# A minibinder against a Streptomyces histidine kinase/HSP90-like ATPase domain-containing protein

Target sequence: MDTATVPCGCPVTLHLPLLSDERAARQARQAVARLLEQEADACPREVAEDLVLIVSELVGNAVLHAAGPYALTLSLERGQAGIAVSDGTADLAGSHREGRCKETGGRGLRIVRSLGADLLVSRSGRGKQVIAVLTW

Starting binder: MRKSRLFIVLKNFLKQILHPSESSPDTPNFKDIYRNMRVFFRTDDDDDEDEELVIKIRTAGIVYYIYFDSEELMEAFIEVLRELAQ

A model of the two together, with the target as the first chain:
Amino acid sequence: MDTATVPCGCPVTLHLPLLSDERAARQARQAVARLLEQEADACPREVAEDLVLIVSELVGNAVLHAAGPYALTLSLERGQAGIAVSDGTADLAGSHREGRCKETGGRGLRIVRSLGADLLVSRSGRGKQVIAVLTW
Amino acid sequence: MRKSRLFIVLKNFLKQILHPSESSPDTPNFKDIYRNMRVFFRTDDDDDEDEELVIKIRTAGIVYYIYFDSEELMEAFIEVLRELAQ
């Protein structure tokens, strides 16, 4: 039934180094909103609004909990979106000090999940990425 | 019947996540990654209900720990690794 047909079929990508302070979420939100307005056929308007919210929450979470540098990567293709926010956390899997929550259980990520996104977190000695995956 | 939805996006990010060096544009060695990856279930010391789904990958001298919100996403990630390893 659903063949995952994207309106234009063209992949949409964005990579954006972010400001190193509380303005980063607004920066990211505005850049994504502009991109999705320019690429209006990449996803439905409702999905575009959800993506902007997810971006805002992921960046806000990174700035609140981690040191920079921060960057955003967005990928949109065929009814799927991936949003990655990276930060400069060099701590490996031993960073259980933040409590008894899962690495994907971050206390500020509830909104991202409520929008139907699934999450993964990648850590290495070179940094951390929090990645949300959304399909429609 | 939803395999292709997650597959495309994860493939793009997998190459980004596991890039061995910023100064080297080389594609990761996915055969070695797939062969040597380990799947773990990590629990909180105090609470079994908070199991984490984890994949450990070592490639090019770098250790990655990848934590998944759901088994579905972890299985999709492994499937993408399997395909890239071919």
């Amino acid at each position: 039934m659903d063949t995952a047909t994207v309106p234009c079929g063209c992949p949409v990508t964005l990579h954006l180094p972010l400001l190193s302070d509380e303005r980063a979420a607004r920066q990211a939100r505005q850049a994504v909103a502009r991109l999705l307005e320019q690429e209006a056929d990449a996803c439905p308007r409702e999905v575009a609004e959800d993506l902007v919210l997810i971006v805002s929450e992921l960046v806000g979470n990174a700035v609140l909990h981690a040191a920079g540098p921060y960057a955003l990567t967005l990928s949109l293709e065929r009814g799927q979106a991936g949003i990655a926010v990276s930060d400069g956390t060099a701590d490996l899997a031993g960073s259980h000090r933040e409590g008894r929550c899962k690495e994907t259980g971050g206390r500020g990520l509830r909104i991202v999940r409520s929008l139907g996104a699934d999450l993964l977190v990648s850590r290495s000695g070179r940094g951390k990425q929090v990645i949300a995956v959304l399909t429609w | 019947m939803r395999k292709s939805r997650l597959f495309i996006v994860l493939k793009n990010f997998l190459k980004q996540i596991l890039h061995p060096s910023e100064s080297s544009p080389d594609t990761p060695n996915f055969k070695d990654i797939y062969r040597n990856m380990r799947v773990f279930f990590r629990t909180d010391d105090d609470d079994d209900e908070d199991e984490e789904l984890v994949i450990k990958i070592r490639t090019a001298g770098i250790v990655y720990y990848i934590y998944f919100d759901s088994e579905e996403l972890m299985e999709a990630f492994i499937e993408v690794l399997r395909e890239l390893a071919q």

Every structure here was predicted, and every binding outcome was computed from those models rather than measured.

## The paired strand and its flanks

Candidate 1 carried V9S, Y65D, D69S and S70Y. In the starting binder, Val9 lay against target Gln80 and Ala81, Tyr65 paired backbones with target Arg123, Asp69 formed a salt bridge with target Arg113, and Ser70 hydrogen-bonded to target Asp118. The candidate was predicted to bind much more weakly. No reliable pose emerged, perhaps because several attachment points changed together.

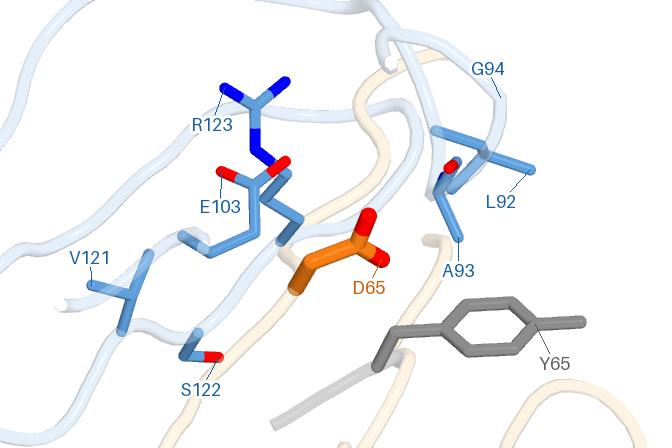
Y65D laid onto the earlier pose near target Ala93 and Arg123, with the old side chain gray, the new one orange and target residues blue. Throughout, dashed lines are the polar contacts of just the one model drawn; the discussion ignores those that don't recur across predictions.

The starting binder remained the working design for candidate 2: R5K, D46S, F68M and L73Y. Arg5 had touched target Gln80, Phe68 target Leu120, and Leu73 target Asp118, Leu119 and Leu120; Asp46 had no lasting partner. The predicted effect was negative. Met68 kept its contact, but Lys5 disengaged and Tyr73 reached only target Asp118, suggesting poorer hydrophobic coverage.

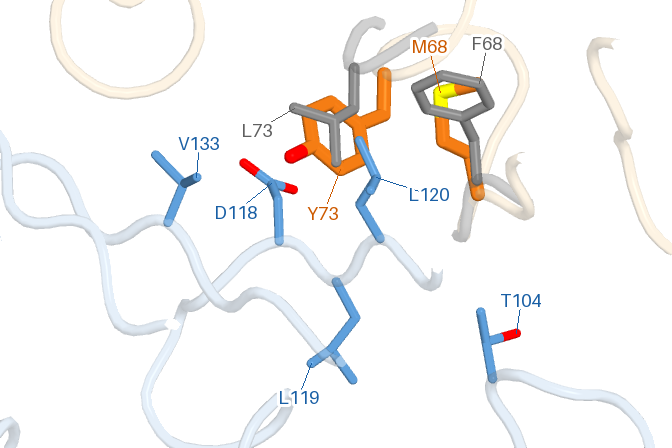
L73Y and F68M beside target Asp118, Leu119 and Leu120.

Candidate 3 combined R5I, I8N, F13V and Y65E. In binder helix 1, Arg5 had met target Gln80, Ile8 target Glu77 and Arg78, and Phe13 a broad patch including target Ile131; Tyr65 had rested on target Ala93. Predicted binding was essentially unchanged, and nothing was kept. Ile5 added target Arg78, Asn8 made little contact, Val13 retained only target Ile131, and Glu65 preserved the backbone pairing. Aromatic rings at binder positions 13 and 65 seemed dispensable.

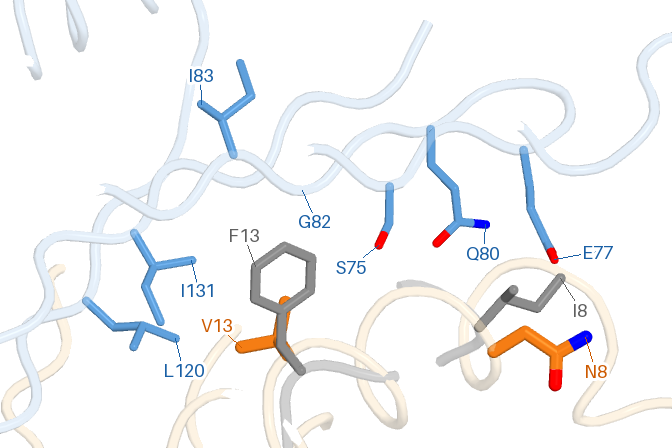
F13V and I8N near target Glu77, Gly82 and Ile131.

L6Y, D44E, I66E and F77L made up candidate 4. Ile66 had contacted target Ser122, Leu6 had grazed target Val133, and Phe77 had grazed target Leu120, while Asp44 was unengaged. This candidate was predicted to bind more weakly. The pose moved, with Tyr6 hydrogen-bonding to target Asp118 and Glu66 forming a salt bridge with target Arg123. These polar gains apparently did not repay lost packing, including that of binder Ile17 against target Ile131.

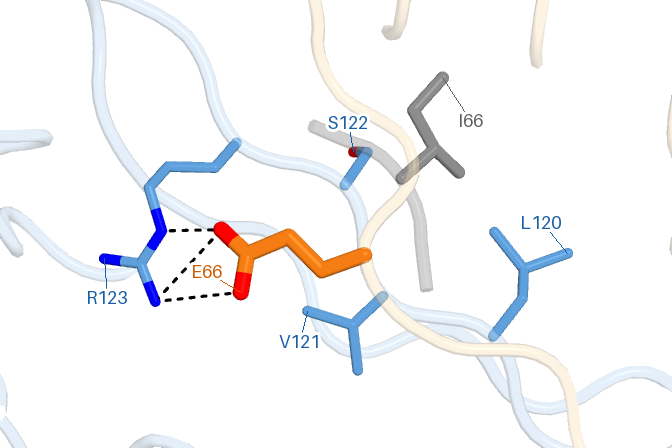
I66E alongside target Leu120 through Arg123.

Candidate 5 introduced I17L, Y67R, F68M and F77W. Ile17 had touched target Ile131, Tyr67 had covered target Glu103, Val121 and Arg123, and both phenylalanines had adjoined target Leu120. The predicted effect was strongly negative. Arg67 kept target Val121 but exchanged the other partners for target Thr104, while binder Asn12 and Phe13 lost target Ser75. Disturbance of both strand and helix may have contributed.

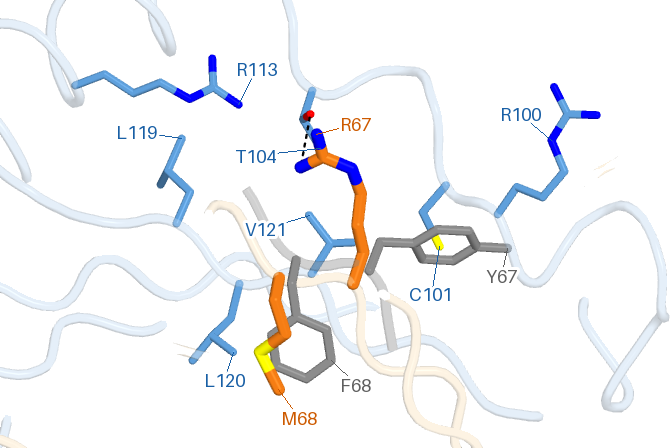
Y67R and F68M with target Thr104, Leu120 and Val121.

In candidate 6, the substitutions were F7Y, P20A, E52R and I66S. Phe7 and Pro20 had been peripheral, whereas Glu52 had met target Lys102 and Ile66 target Ser122. Weaker binding was predicted. Arg52 lost contact, plausibly repelled by the lysine. Ser66 hydrogen-bonded to target Ser122, perhaps a poor trade for isoleucine's nonpolar surface and preference for strands.

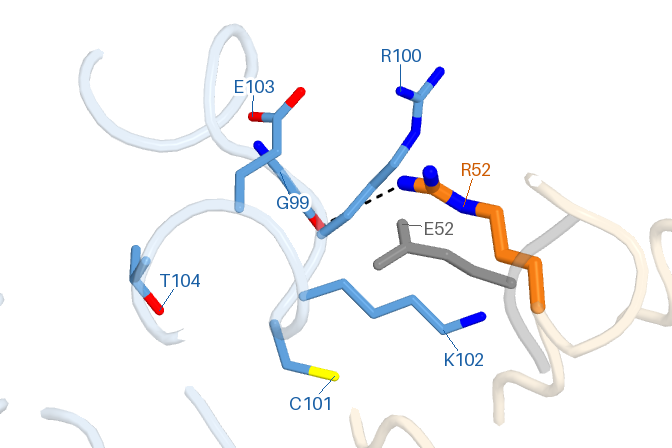
E52R near the target loop containing Lys102 and Glu103.

## Helix 1 and the target sheet

Candidate 7 carried N12Y, F13N, Q16T and F68Q. Asn12 and Gln16 had hydrogen-bonded to target Ser75 and Thr73, respectively, while Phe13 had covered target Ile131 and Phe68 target Leu120. It was predicted to bind far more weakly. The binder could not be placed with confidence; making two hydrophobic contact residues polar was one possible cause.

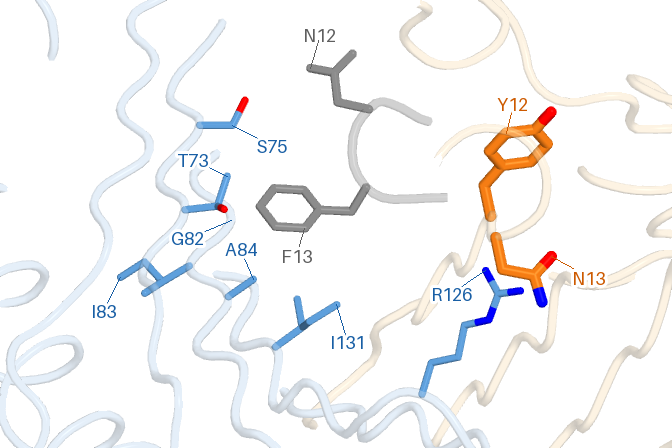
F13N and N12Y laid onto the earlier pose near target Thr73, Ser75 and Ile131.

Candidate 8 brought together L6F, V9H, F13Y and Y67M. Leu6 had skimmed target Val133, Val9 had met target Gln80 and Ala81, Phe13 had spread around target Gly82, and Tyr67 had spanned target Val121 and Arg123. The predicted effect was large and negative. His9 and Tyr13 made new hydrogen bonds, but Tyr13 left most of the old patch, and the Met67 side chain touched only target Glu103. Burying polar groups may have cost more than those bonds returned.

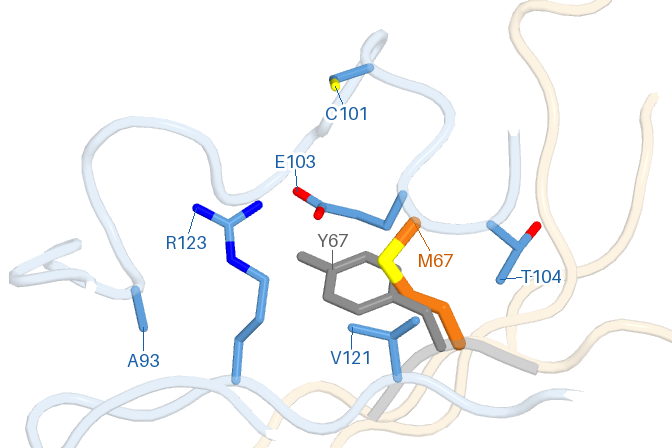
Y67M with target Glu103, Val121 and Arg123.

## The sheet edge and nearby loop

E52Y, I66H, D69Q and L73Y formed candidate 9. The original residues had contacted target Lys102, Ser122, Arg113 and the stretch from Asp118 to Leu120, respectively. Much weaker binding was predicted. His66 and Tyr73 broadened their contacts, and Tyr52 moved to target Cys101. Gln69, however, replaced the salt bridge with a hydrogen bond and lost backbone pairing with target Leu119, a plausible source of the decline.

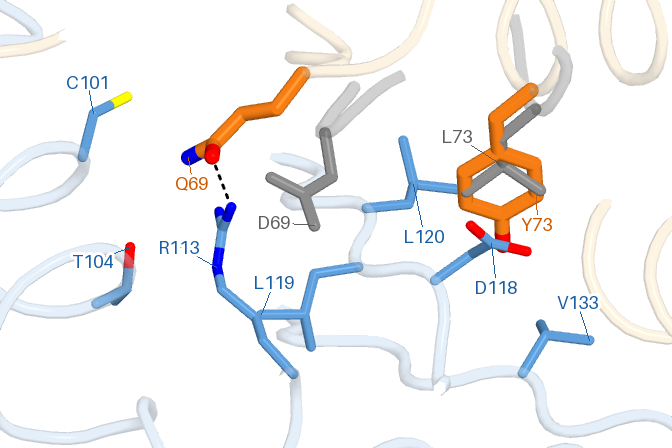
L73Y and D69Q near target Arg113, Leu119 and Val133.

Candidate 10 contained E51R, Y67M, F68Y and F77M. Tyr67 had lain across target Glu103, Val121 and Arg123, and Phe68 against target Leu120; Glu51 and Phe77 had made only glancing contact. The predicted effect was negative. Met67 lost target Glu103, Tyr68 kept its partner, and helix 1 gained some contacts while shedding others. No clear cause stood out.

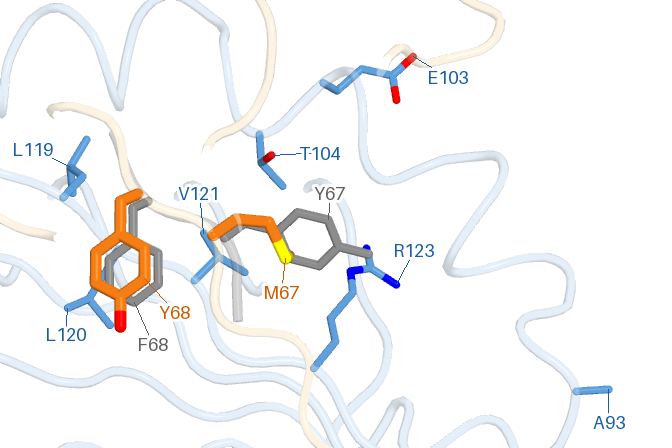
Y67M and F68Y beside target Glu103, Leu120 and Val121.

Candidate 11 introduced L10A, E52R, I62L and Y67F. Leu10 had brushed target Leu120 and Val133, while Glu52, Ile62 and Tyr67 had touched target Lys102, Arg126 and Glu103, respectively. It was predicted to bind more weakly. In a shifted pose, Leu62 kept its partner, but Arg52 and Phe67 lost theirs in the target loop, suggesting that the acid and the hydroxyl had helped engage it.

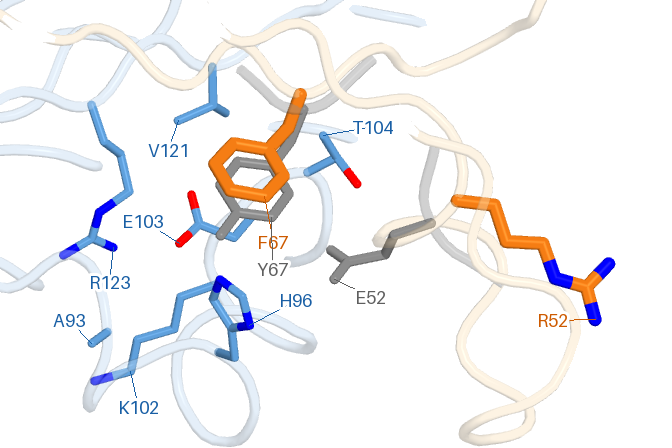
Y67F and E52R with target Lys102, Glu103 and Arg123.

## The helices over the sheet face

Candidate 12 combined F13V, P20E, F40Y and L73F. Phe13 had covered the patch around target Gly82 and Ile131, and Leu73 target Asp118 through Leu120. Pro20 had grazed target Arg126, and Phe40 had been unengaged. The candidate was predicted to bind more tightly and became the working design. Val13 retained target Gly82 and Ile131, Glu20 met target His15, and Phe73 extended to target Val133. The smaller Val13 may have let helix 1 settle while the new ring covered more hydrophobic surface, although neither effect was isolated.

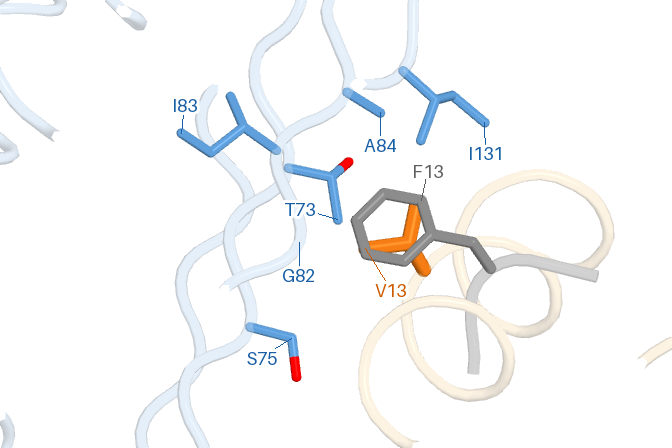
F13V facing target Ser75, Gly82 and Ile131.

Candidate 13 added L10M, Q16K, I62V and F77I to that design. Leu10 had contacted target Val133, Gln16 target His15 and Thr73, Ile62 target Arg126, and Phe77 target Leu120. The predicted effect was sharply negative. Met10 held its contact, but Lys16 lost target His15, and Val62 and Ile77 lost their partners, probably because the smaller side chains fell short.

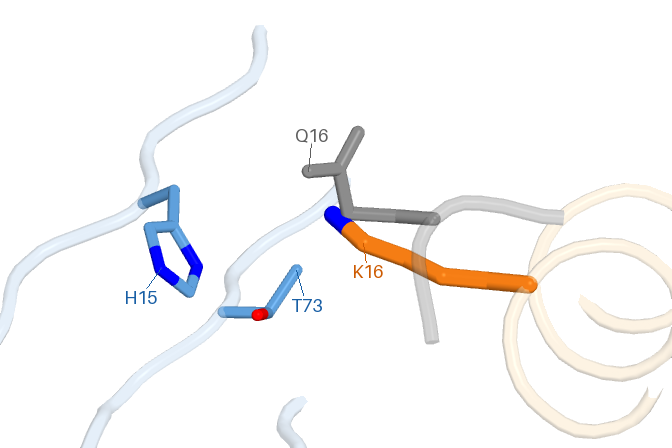
Q16K beside target His15 and Thr73.

V9F, L10F, Q16E and E51L defined candidate 14. Val9 had nestled between the target strands carrying Ser75 and Ala81, Leu10 had met target Val133, Gln16 had met target His15 and Thr73, and Glu51 had skimmed target Lys102. Binding was predicted to weaken. The pose changed, and Phe9 gained target Val133 but left target Ser75 through Glu77. Two added rings may have crowded the helix out of position.

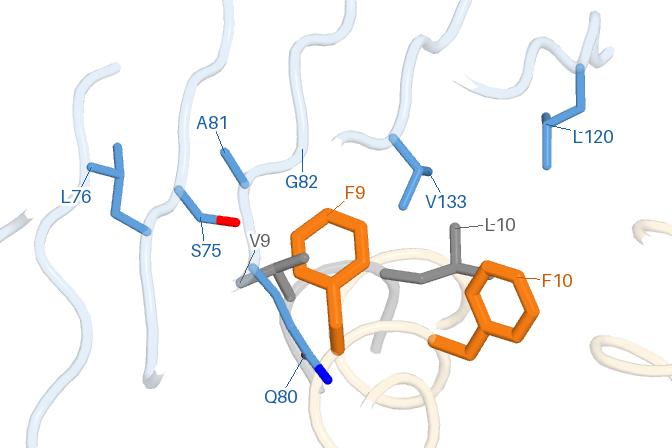
V9F and L10F near target Ser75, Ala81 and Val133.

Candidate 15 carried L6A, V13M, E52V and F73Y. Leu6 had made a backbone hydrogen bond to target Gln80, Val13 had touched target Gly82 and Ile131, Glu52 target Lys102 and Glu103, and Phe73 the patch around target Leu119. It was predicted to bind much more weakly. Ala6 lost the hydrogen bond, Val52 disengaged, Met13 lost target Gly82, and Tyr73 lost target Leu119. These losses probably accumulated.

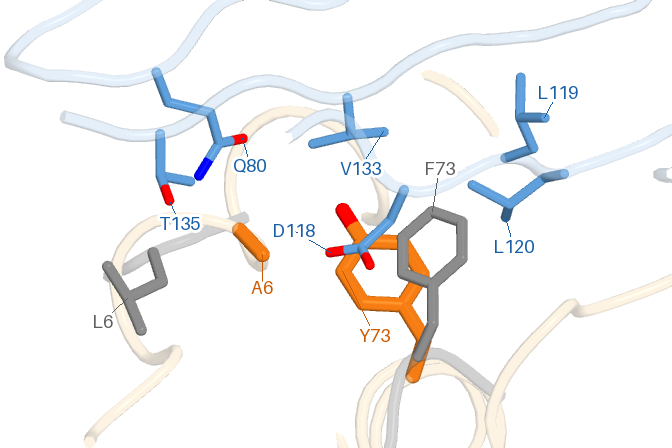
F73Y and L6A with target Gln80, Leu119 and Val133.

Candidate 16 carried R5V, D45E, V54E and Y65E. Arg5 had offered only a backbone hydrogen bond to target Gln80, Tyr65 had touched target Ala93 and paired with target Arg123, and Asp45 and Val54 had lacked stable partners. The predicted effect was positive, making this the working design. In a new pose, Val5 nestled among target Pro11, Ser75 through Glu77, Gln80 and Ala81. Glu65 kept its pairing and added a salt bridge to target Arg123. Compact packing and complementary charge may both have helped, though Y65E had brought no net gain in candidate 3.

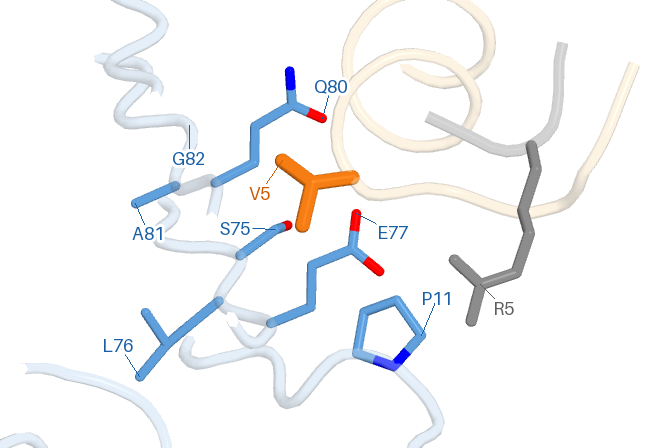
R5V, with the old binder laid onto the new pose, near target Pro11, Glu77 and Gln80.

Candidate 17 applied V5L, L10W, F68I and F73Y to that design. Val5 had occupied the site by target Leu76, Leu10 had grazed target Leu120, Phe68 had rested on that same leucine, and Phe73 had covered target Asp118 through Leu120 and Val133. Far weaker binding was predicted. Trp10 and Ile68 both contacted target Leu120, but Leu5 kept only target Gln80 and Ala81, perhaps fitting poorly where valine had sat. Tyr73 hydrogen-bonded to target Asp118 while losing target Leu119.

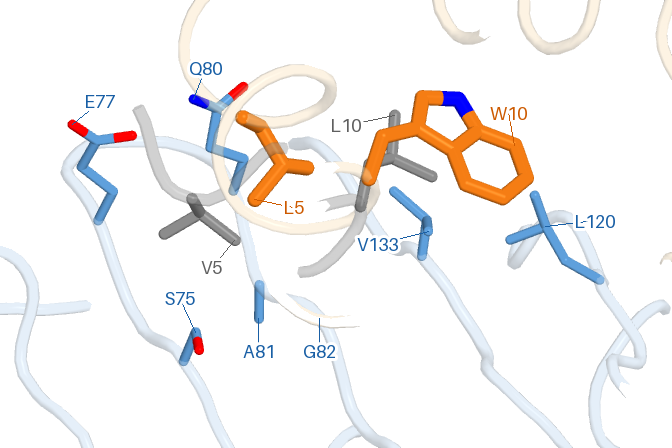
V5L and L10W near target Gln80, Ala81 and Leu120.

## The whole interface

The best design overall was candidate 16: MRKSVLFIVLKNVLKQILHESESSPDTPNFKDIYRNMRVYFRTDEDDDEDEELEIKIRTAGIVYEIYFDSEEFMEAFIEVLRELAQ

It retained F13V, P20E, F40Y and L73F from candidate 12, plus R5V, D45E, V54E and Y65E. Its interface was modelled with confidence, and it was predicted to bind more tightly than the starting binder.

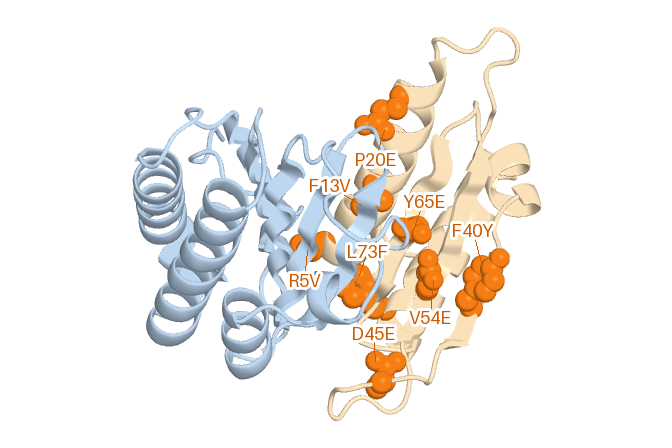
The final complex, with the target pale blue, the binder pale orange and side chains that differ from the start as orange spheres.

Because substitutions always came in groups, preferences at single positions remained inferences. The predictions favored a binder strand and adjoining loop whose positions 65, 67 and 69 paired backbones with target Arg123, Val121 and Leu119. Acidic Glu65 and Asp69 bracketed this segment with salt bridges to target Arg123 and Arg113, and binder Ser70 hydrogen-bonded to target Asp118. The binder's hydrophobic Ile66, Phe68 and Phe73 gathered around target Leu120. On helix 1, compact valines were favored at position 5, beside target Leu76, and at 9 and 13, over target Ile131.

The predictions disfavored candidates with polar residues at binder position 66, tyrosine at 73, polar or bulky residues at 9, or replacements for binder Leu10, Glu52, Tyr67, Phe68, Asp69 or Phe77. Overall, they favored close nonpolar packing and intact backbone pairing over extra side-chain hydrogen bonds.